# Antibody Fv designs against a bacterial DUF4332 domain-containing protein

Target (residues cited without a prefix): MIAASEIWGKRIGQDDLKIVEGIGPKICELLNNTGINTWSELADTTVERLQEILESAGDSYAIHNPSTWPRQAAMANDAKWSDLKAWQDELDGGKE

Starting Fv (chains H: and L:, each numbered sequentially): VH: EVQLQQSGPELVKPGASVKISCKASGYTFPNDTIHWVKQSHGKSLEWVGYTSPRFGSSGYNQKFKSKATLTLDNSSRTAYMELRSLTSEDSAVYYCVRNVPLSKSKRVFYWGQGTTLTVSS VL: DIKMTQSPSSMYASLGERVTITCKASQGIDDFISWFQQKPGKSPKTLIYRANNLKDGVPSRFSGSGSGQDYSLTISSLEYEDMGIYYCLQTYLFPATFGAGTKLELK

Structure prediction before any mutation:
């Protein structure tokens, strides 16, 4: 099993939602404030709930598409770091 | 107004596969997910999974992960659900469903007309 | 999985009667619930979204209420066209789950 630090080149904190591609510091804070604090919790959140959280937070948040976030969080929760990075590389190219 | 047009009824033999289509019209933004729902005779509705048009990725209810494959053709705005290794328990009406924004933090589901699948010897 | 316990499973009601259908979630779902009507041979149609919002084009005799784990759909004065099966759906936790349905029949 390859550690997350070997793949990202830095130490990754337990349940740091920012490991998910598309989640930066502001969105991480927003999710934490709405009661989504762990990879397991994010993995269990519906895309519909995430869309409403983002849309209610304002226009700068509403432009984000969270449809991949639960599956990414599930991979992180299962320590499938190589699979997660590979999928993130496939996803990269539609977002700026 | 969102409209979802599904492919017609299917009569198939056990062990075969079937591919059901769902074409969206009247809605041009690909940011919303396309969901699939199974309705068995005498049973409640069951959520199967979804496809994300933006990323071309799919998420599955674990119950259906070995049965269903969900795909999307972005150019034709058509979602597909393939059901494999069919048994009589797969006989049902299958719906595609979209969750469409109406207002700030409010979304509503629109349903296709349904596709009846009959698996019979 | 969140279990949605819908009651009653079926009922008979008279024209003009007030009808209430309930769904109880196995945990709090923060108003992430929708209500649907399905007439024989037709697909479900949305009546109520986000617990208490009436979808455009749905008659005002329909309303939704509740919070936390306990939610209701009310028809203030039953009409012939209201016969069918009613479902709730929670979209708070994956996988989304439906209630078992309530068949509403004219007495």
């Amino acid at each position: 099993m390859i550690a997350a630090s070997e793949i990202w080149g830095k130490r990754i904190g337990q349940d740091d939602l920012k490991i998910v591609e598309g989640i930066g510091p502001k969105i991480c804070e927003l999710l934490n404030n709405t009661g989504i604090n762990t990879w397991s919790e994010l993995a269990d959140t519906t895309v519909e709930r995430l869309q409403e959280i983002l849309e209610s937070a304002g226009d700068s948040y509403a432009i984000h598409n969270p449809s991949t976030w639960p599956r990414q969080a599930a991979m992180a929760n299962d320590a499938k770091w190589s699979d997660l990075k590979a999928w993130q590389d496939e996803l990269d190219g539609g977002k700026e | 107004e969102v409209q979802l047009q599904q492919s017609g009824p299917e009569l198939v033999k056990p062990g075969a596969s079937v591919k059901i289509s769902c074409k969206a019209s009247g809605y041009t933004f690909p940011n919303d997910t396309i969901h699939w729902v199974k309705q068995s005779h005498g049973k409640s509705l069951e959520w199967v999974g979804y496809t994300s048009p933006r990323f071309g990725s799919s998420g599955y209810n674990q119950k259906f992960k070995s049965k269903a494959t969900l795909t999307l053709d972005n150019s034709s705005r058509t979602a597909y659900m393939e059901l494999r290794s069919l048994t009589s328990e797969d006989s049902a009406v299958y719906y595609c469903v979209r969750n469409v924004p109406l207002s700030k933090s409010k979304r509503v589901f629109y349903w296709g007309q349904g596709t009846t699948l009959t698996v019979s010897s | 999985d969140i279990k949605m316990t819908q009651s009653p499973s079926s009922m008979y009601a008279s024209l003009g009667e007030r009808v209430t259908i309930t769904c109880k979630a196995s945990q709090g779902i923060d108003d992430f619930i929708s209500w649907f009507q399905q007439k024989p041979g037709k697909s479900p149609k949305t009546l109520i979204y986000r617990a208490n919002n009436l979808k455009d084009g749905v008659p005002s005799r329909f309303s939704g209420s509740g919070s936390g784990q306990d939610y209701s759909l009310t028809i203030s004065s039953l009409e012939y066209e209201d016969m069918g099966i009613y479902y709730c759906l929670q979209t708070y936790l994956f996988p989304a789950t439906f209630g078992a349905g309530t068949k509403l029949e004219l007495k």

All structures and binding outcomes here came from prediction, and none was measured.

## 1. Design H:N31A

H:Asn31, in CDR-H1 of the starting Fv, hydrogen-bonded through its backbone to the target's Gln51. Introducing H:N31A gave a decline in predicted binding, so the starting Fv remained the reference, the design to beat.

The variant could not be placed on the target with confidence, which left no contacts to interpret. Alanine can make the same backbone bond, so the loss may have involved the asparagine side chain or its influence on the loop's shape.

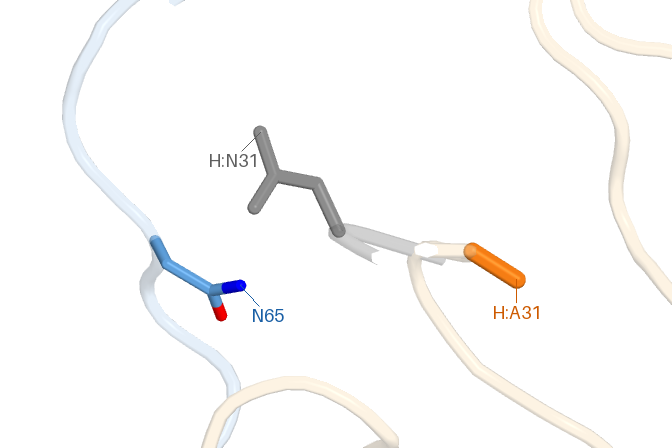
H:N31A laid onto the earlier design's pose near Asn65, with the old side chain in gray, the new one in orange and the target in blue. Here and below, any dashes link polar atoms that lie close in one sampled model; the text counts only contacts that most of the models share.

## 2. Design H:S52Q

H:Ser52, in CDR-H2, formed a hydrogen bond with Ser67 in a target loop. With H:S52Q, computed affinity fell below that of the reference, and the substitution was discarded.

Again no reliable pose emerged. Glutamine carries its polar group much farther from the backbone than serine does and may have been poorly placed to meet Ser67, but this remained conjecture.

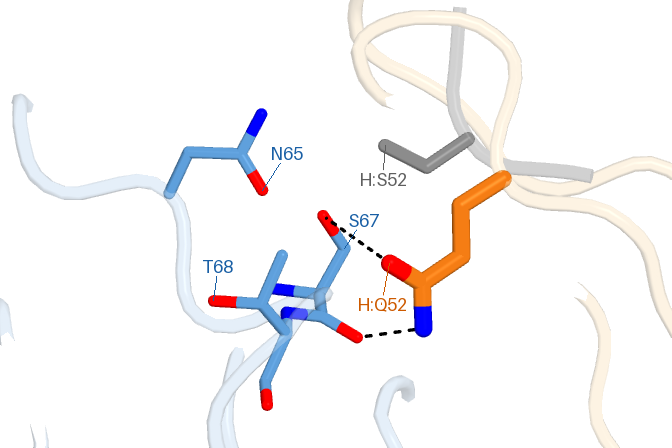
H:S52Q beside the target's Asn65, Ser67 and Thr68.

## 3. Design L:F94Q

L:Phe94, in CDR-L3, rested against Asp44 and shared a backbone-to-backbone hydrogen bond with it. The L:F94Q variant was predicted to bind the target better and became the reference.

L:Gln94 kept both interactions, added hydrogen bonds to the backbone of Ala43 and Thr45, and lay against Thr45 and Thr46. This stretch, where a helix gives way to a short loop, offered backbone polar groups that a phenyl ring cannot hydrogen-bond with. Engaging them probably accounted for the gain.

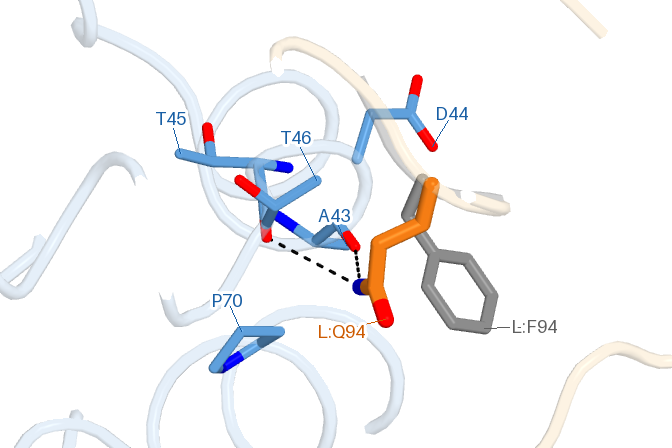
L:F94Q with the target's Ala43, Asp44, Thr45, Thr46 and Pro70.

## 4. Design H:F55M

H:Phe55, in CDR-H2, lay against Asn65, Thr68 and Leu91. Modelled binding after H:F55M remained comparable, and the reference was unchanged.

The methionine made no lasting contact with the target. Nearby, however, H:Tyr50 settled against Ser67, H:Ser52 gained a hydrogen bond to Asn65, and H:Ser57 gained one to Ser67. Either these made up for the ring, or the ring had contributed little.

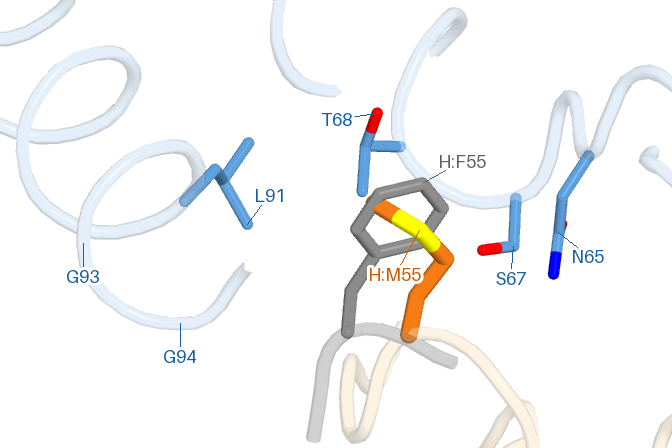
H:F55M with the target's Asn65, Ser67, Thr68, Leu91, Gly93 and Gly94.

## 5. Design H:S52D

H:Ser52 still held its hydrogen bond to Ser67 in the reference. The predicted consequence of H:S52D was weakened binding, and the serine stayed.

The aspartate hydrogen-bonded to both Asn65 and Ser67 and sat closely against the latter, so the contacts did not explain the decline. One possibility is that stripping water from a carboxylate, with only neutral partners in return, cost more than the extra bond repaid.

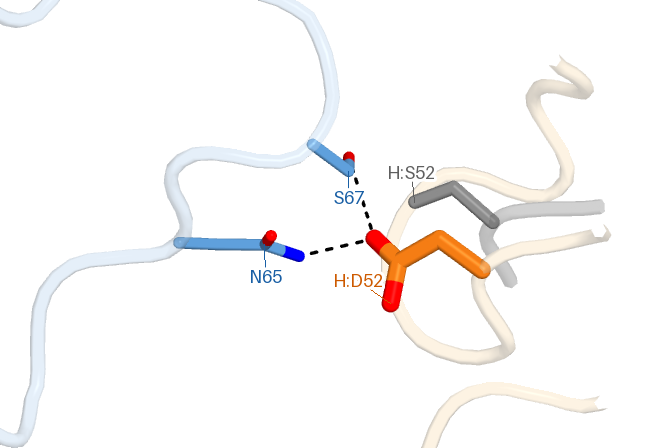
H:S52D beside the target's Asn65 and Ser67.

## 6. Design H:N31I

In the current reference, H:Asn31 only grazed Gln51, Ile63 and Asn65. Introducing H:N31I lowered predicted binding, and it was not carried forward.

The isoleucine found no steady partner on the target. Since both a small and a large nonpolar residue had fared worse here, the position seemed to favor asparagine's polar amide or the loop shape it supports, despite its light contact.

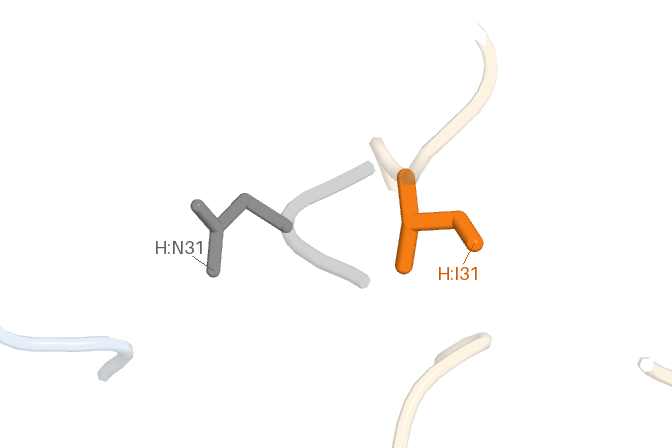
H:N31I, with the old binder laid onto the new pose and no target residue close enough to be drawn.

## 7. Design H:S57G

H:Ser57, in CDR-H2, made only glancing contact with Thr68 and Trp87. With H:S57G, computed affinity improved on the reference, and this design took its place.

The glycine merely brushed Ser67 and Thr68, but its neighbors shifted. H:Ser58 gained a hydrogen bond to Arg71, while H:Arg54 moved off Asn65 and H:Phe55 left Thr68 and Leu91. Glycine permits backbone angles that other residues resist, so the benefit plausibly came from letting the loop settle differently against the target.

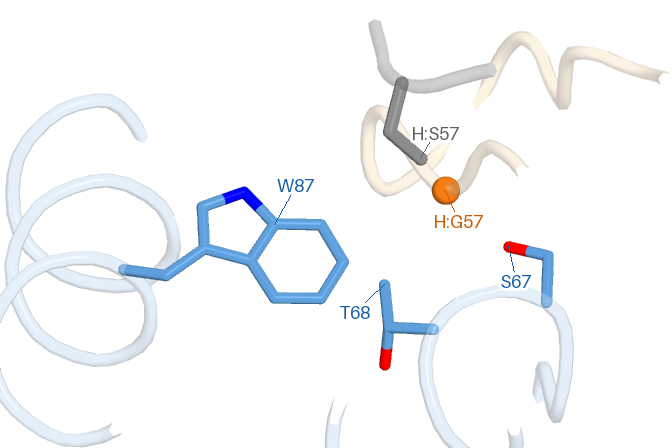
H:S57G near the target's Ser67, Thr68 and Trp87.

## 8. Design L:Q94Y

L:Gln94 hydrogen-bonded to the backbone of Ala43, kept the main-chain bond with Asp44, and lay against Thr45 and Thr46. The L:Q94Y variant was expected to bind better and was adopted as the reference.

Tyrosine retained the Asp44 bond and both threonine contacts. It gave up the Ala43 bond, formed one to the backbone of Val47, and reached Pro70. It apparently combined the advantages of its predecessors: a ring, well suited to lying against proline, and a polar tip able to bond with the target's backbone.

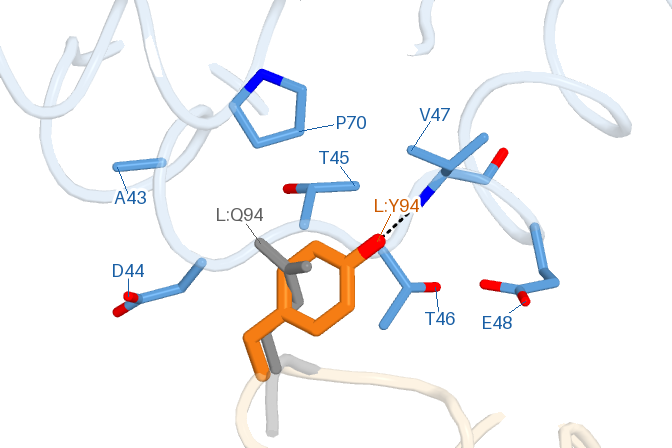
L:Q94Y among the target's Ala43, Asp44, Thr45, Thr46, Val47, Glu48 and Pro70.

## 9. Design H:T33S + L:Y92R

H:Thr33, in CDR-H1, lightly touched Val47 and Glu48. L:Tyr92, in CDR-L3, lay against Arg49 and hydrogen-bonded to it through its own backbone. Modelled binding after H:T33S + L:Y92R deteriorated sharply, and neither substitution was kept.

H:Ser33 had no persistent contact. L:Arg92 made a backbone-to-backbone bond with Thr46 but put its positive charge close to Arg49. Farther away, H:Ser52 lost its bond to Ser67, and H:Arg107 lost both its contact with Gln51 and its salt bridge to Glu55. Repulsion between the two arginines was a plausible cause, although neither substitution was tested alone.

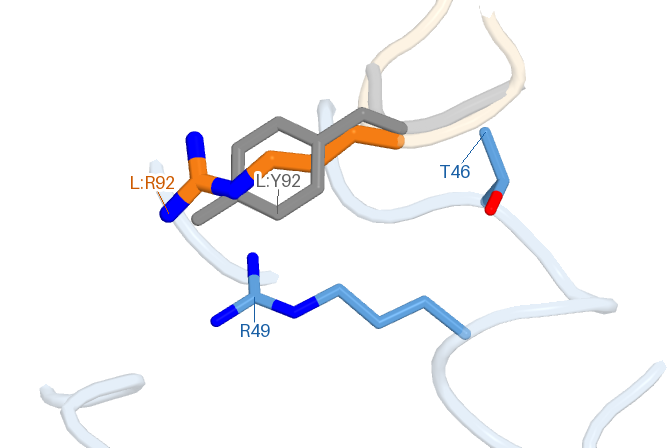
L:Y92R beside the target's Thr46 and Arg49.

## 10. Design H:K104T

H:Lys104, in CDR-H3, leaned on Glu55 and hydrogen-bonded to its backbone. The predicted consequence of H:K104T was preserved binding, so the reference kept its lysine.

Threonine still touched Glu55, without the hydrogen bond, and L:Tyr94 gained contact with Asp44. Neither the length nor the charge of the lysine appeared essential in this design, despite the acidic surface nearby.

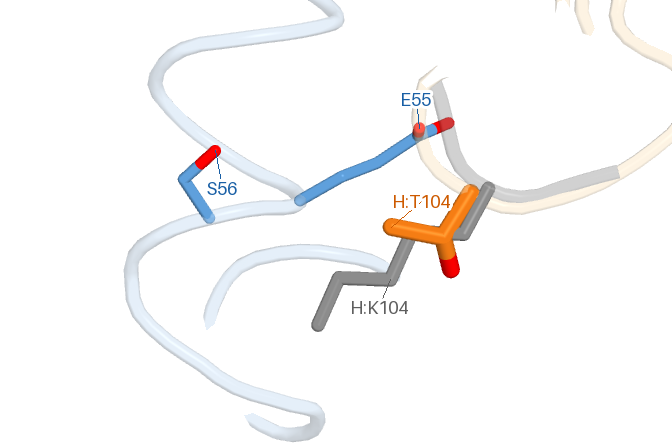
H:K104T next to the target's Glu55 and Ser56.

## 11. Design H:N99L + H:S105R

Both positions lay in CDR-H3. H:Asn99 hardly reached Glu48, and H:Ser105 hydrogen-bonded through its backbone to Glu55. Introducing H:N99L + H:S105R improved predicted binding, and the pair entered the reference.

H:Leu99 nestled against Glu48. H:Arg105 kept the backbone bond to Glu55, lay along Glu52 in a salt bridge, and hydrogen-bonded to Ser56. Around them, H:Arg107 gained a salt bridge to Glu52, L:Arg50 came to rest against that same glutamate, and L:Tyr92 gained a side-chain hydrogen bond to Arg49.

Glu48, Glu52 and Glu55 line one face of a helix. A long, positive side chain suits such a surface, and leucine can cover the nonpolar stem of a glutamate. Either substitution, or both, could have produced the gain.

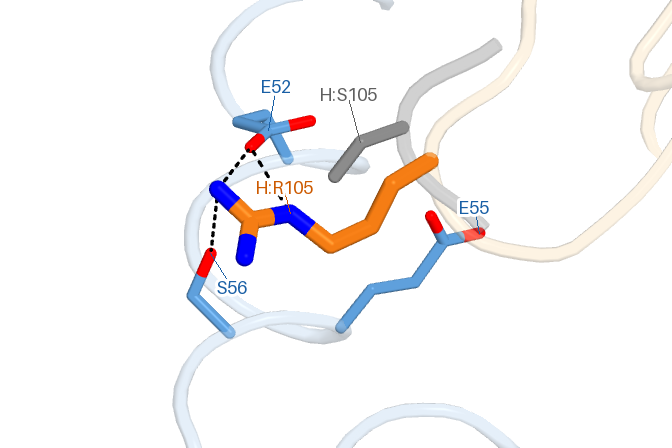
H:S105R with the target's Glu52, Glu55 and Ser56.

## 12. Design H:S52L

H:Ser52 was hydrogen-bonded to Ser67, as before. With H:S52L, computed affinity showed no real departure from the reference, which stayed in place.

Leucine made contact with Ser67, Thr68 and Trp87, and H:Phe55 gained contact with Ser67, Thr68 and Leu91. In exchange, H:Tyr50 lost its hold on Val47 and the Ser67 backbone, and H:Ser58 lost its bond to Arg71. New packing seemed to offset the lost hydrogen bonds. Bulk alone was therefore an unlikely explanation for the glutamine and aspartate results, though those came from earlier references.

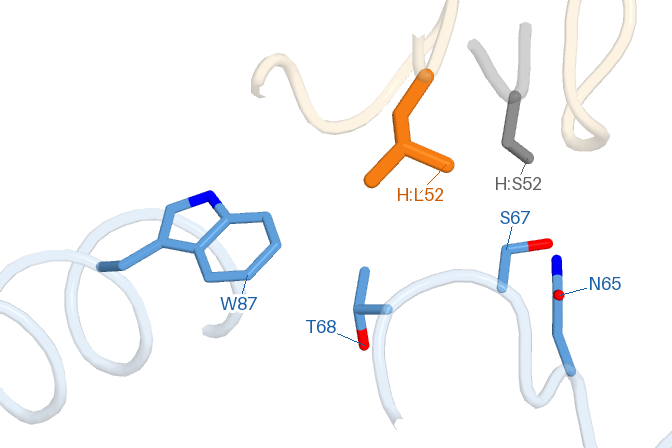
H:S52L with the target's Asn65, Ser67, Thr68 and Trp87.

## 13. Design H:F55E

By this stage H:Phe55 rested only on Asn65. The H:F55E variant brought neither gain nor loss in predicted binding and was not adopted.

Glutamate kept the Asn65 contact without forming a salt bridge, and H:Thr33 gained contact with Val47. Tolerance of a charge in place of a ring suggested that this position was fairly exposed to solvent.

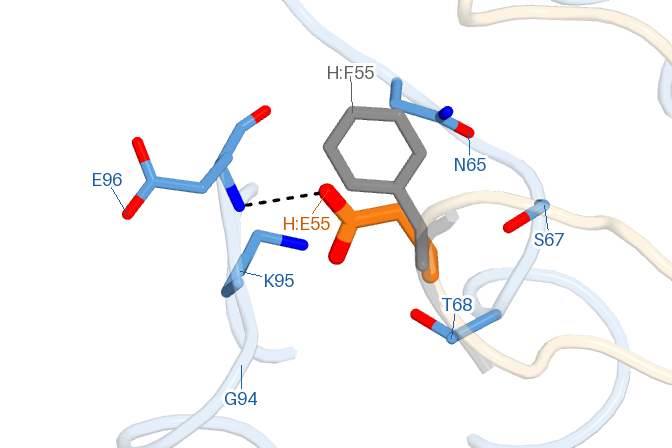
H:F55E with the target's Asn65, Ser67, Thr68, Gly94, Lys95 and Glu96.

## 14. Design H:F55A + L:F32Y

H:Phe55 touched Asn65, while L:Phe32, in CDR-L1, lay across Glu48, Arg49 and Glu52. Modelled binding after H:F55A + L:F32Y remained comparable, and the reference stood.

Even alanine reached Asn65. L:Tyr32 kept all three contacts and added a hydrogen bond to Glu52, while L:Tyr92 switched from a side-chain bond with Arg49 to one made by its backbone. The new hydroxyl may have offered little to a glutamate that already had several partners, but opposing effects of the two substitutions could not be excluded.

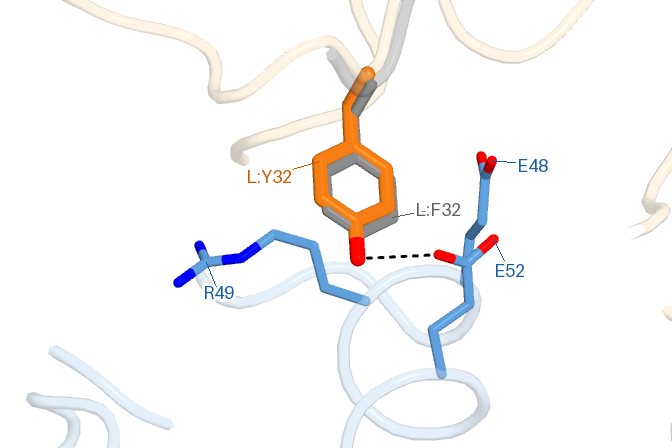
L:F32Y against the target's Glu48, Arg49 and Glu52.

## 15. Design H:F55Y

The only contact of H:Phe55 in the reference was still Asn65. The predicted consequence of H:F55Y was essentially unchanged binding, so phenylalanine was retained.

Tyrosine sat against Asn65 in turn, and its hydroxyl found no partner on the target. Together with the methionine, glutamate and alanine designs, this suggested that the interface asked little of this side chain.

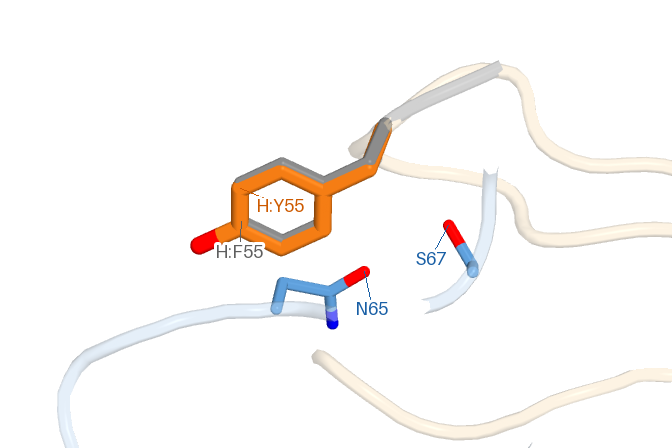
H:F55Y beside the target's Asn65 and Ser67.

## Final design

The best design overall was design 11, which carried H:S57G + H:N99L + H:S105R + L:F94Y. It was predicted to bind far better than the starting Fv, and its interface was modelled with confidence.

Final sequence: VH: EVQLQQSGPELVKPGASVKISCKASGYTFPNDTIHWVKQSHGKSLEWVGYTSPRFGGSGYNQKFKSKATLTLDNSSRTAYMELRSLTSEDSAVYYCVRLVPLSKRKRVFYWGQGTTLTVSS VL: DIKMTQSPSSMYASLGERVTITCKASQGIDDFISWFQQKPGKSPKTLIYRANNLKDGVPSRFSGSGSGQDYSLTISSLEYEDMGIYYCLQTYLYPATFGAGTKLELK

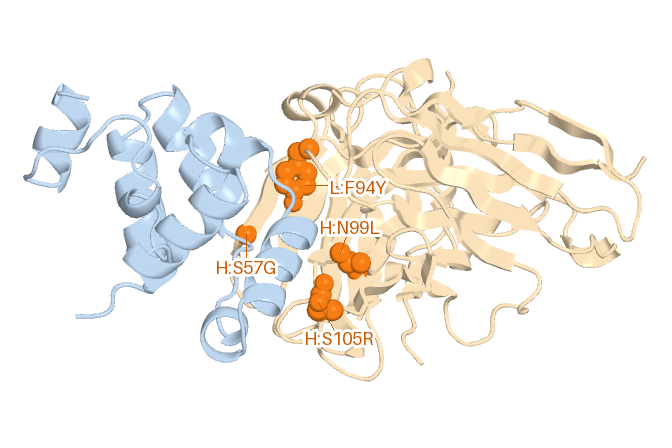
The whole final complex, with the target in pale blue, the binder in pale orange and the side chains that differ from the start as orange spheres.

## What the predictions favored

The acidic helix from Glu48 to Asp59 favored long, positive side chains. H:Arg105, H:Arg107 and L:Arg50 all formed salt bridges with Glu52, and H:Arg107 also paired with Glu55. H:Lys104 reached Asp59, although threonine had served equally well in an earlier reference. H:Leu99 and L:Phe32 supplied nonpolar cover for Glu48, while L:Tyr92 provided an uncharged ring and a hydrogen bond for Arg49.

The stretch from Asp44 to Val47 was held largely through backbone hydrogen bonds, involving L:Thr91 and L:Tyr94. Position L:94 favored a side chain able to bond with the target's backbone, and did best with tyrosine, whose ring also reached Pro70.

Around Asn65, Ser67 and Arg71, the models favored neutral hydrogen-bonding residues at H:Asn31, H:Tyr50, H:Ser52 and H:Ser58, with a flexible glycine at H:57. Leucine was an even trade at H:52, and H:55 accepted every replacement tried.

The predictions argued against nonpolar replacements for H:Asn31 and against glutamine or aspartate at H:52. They also cautioned against a positive charge facing Arg49, though that evidence came from a double substitution. Extra hydrogen bonds alone did not guarantee better predicted binding.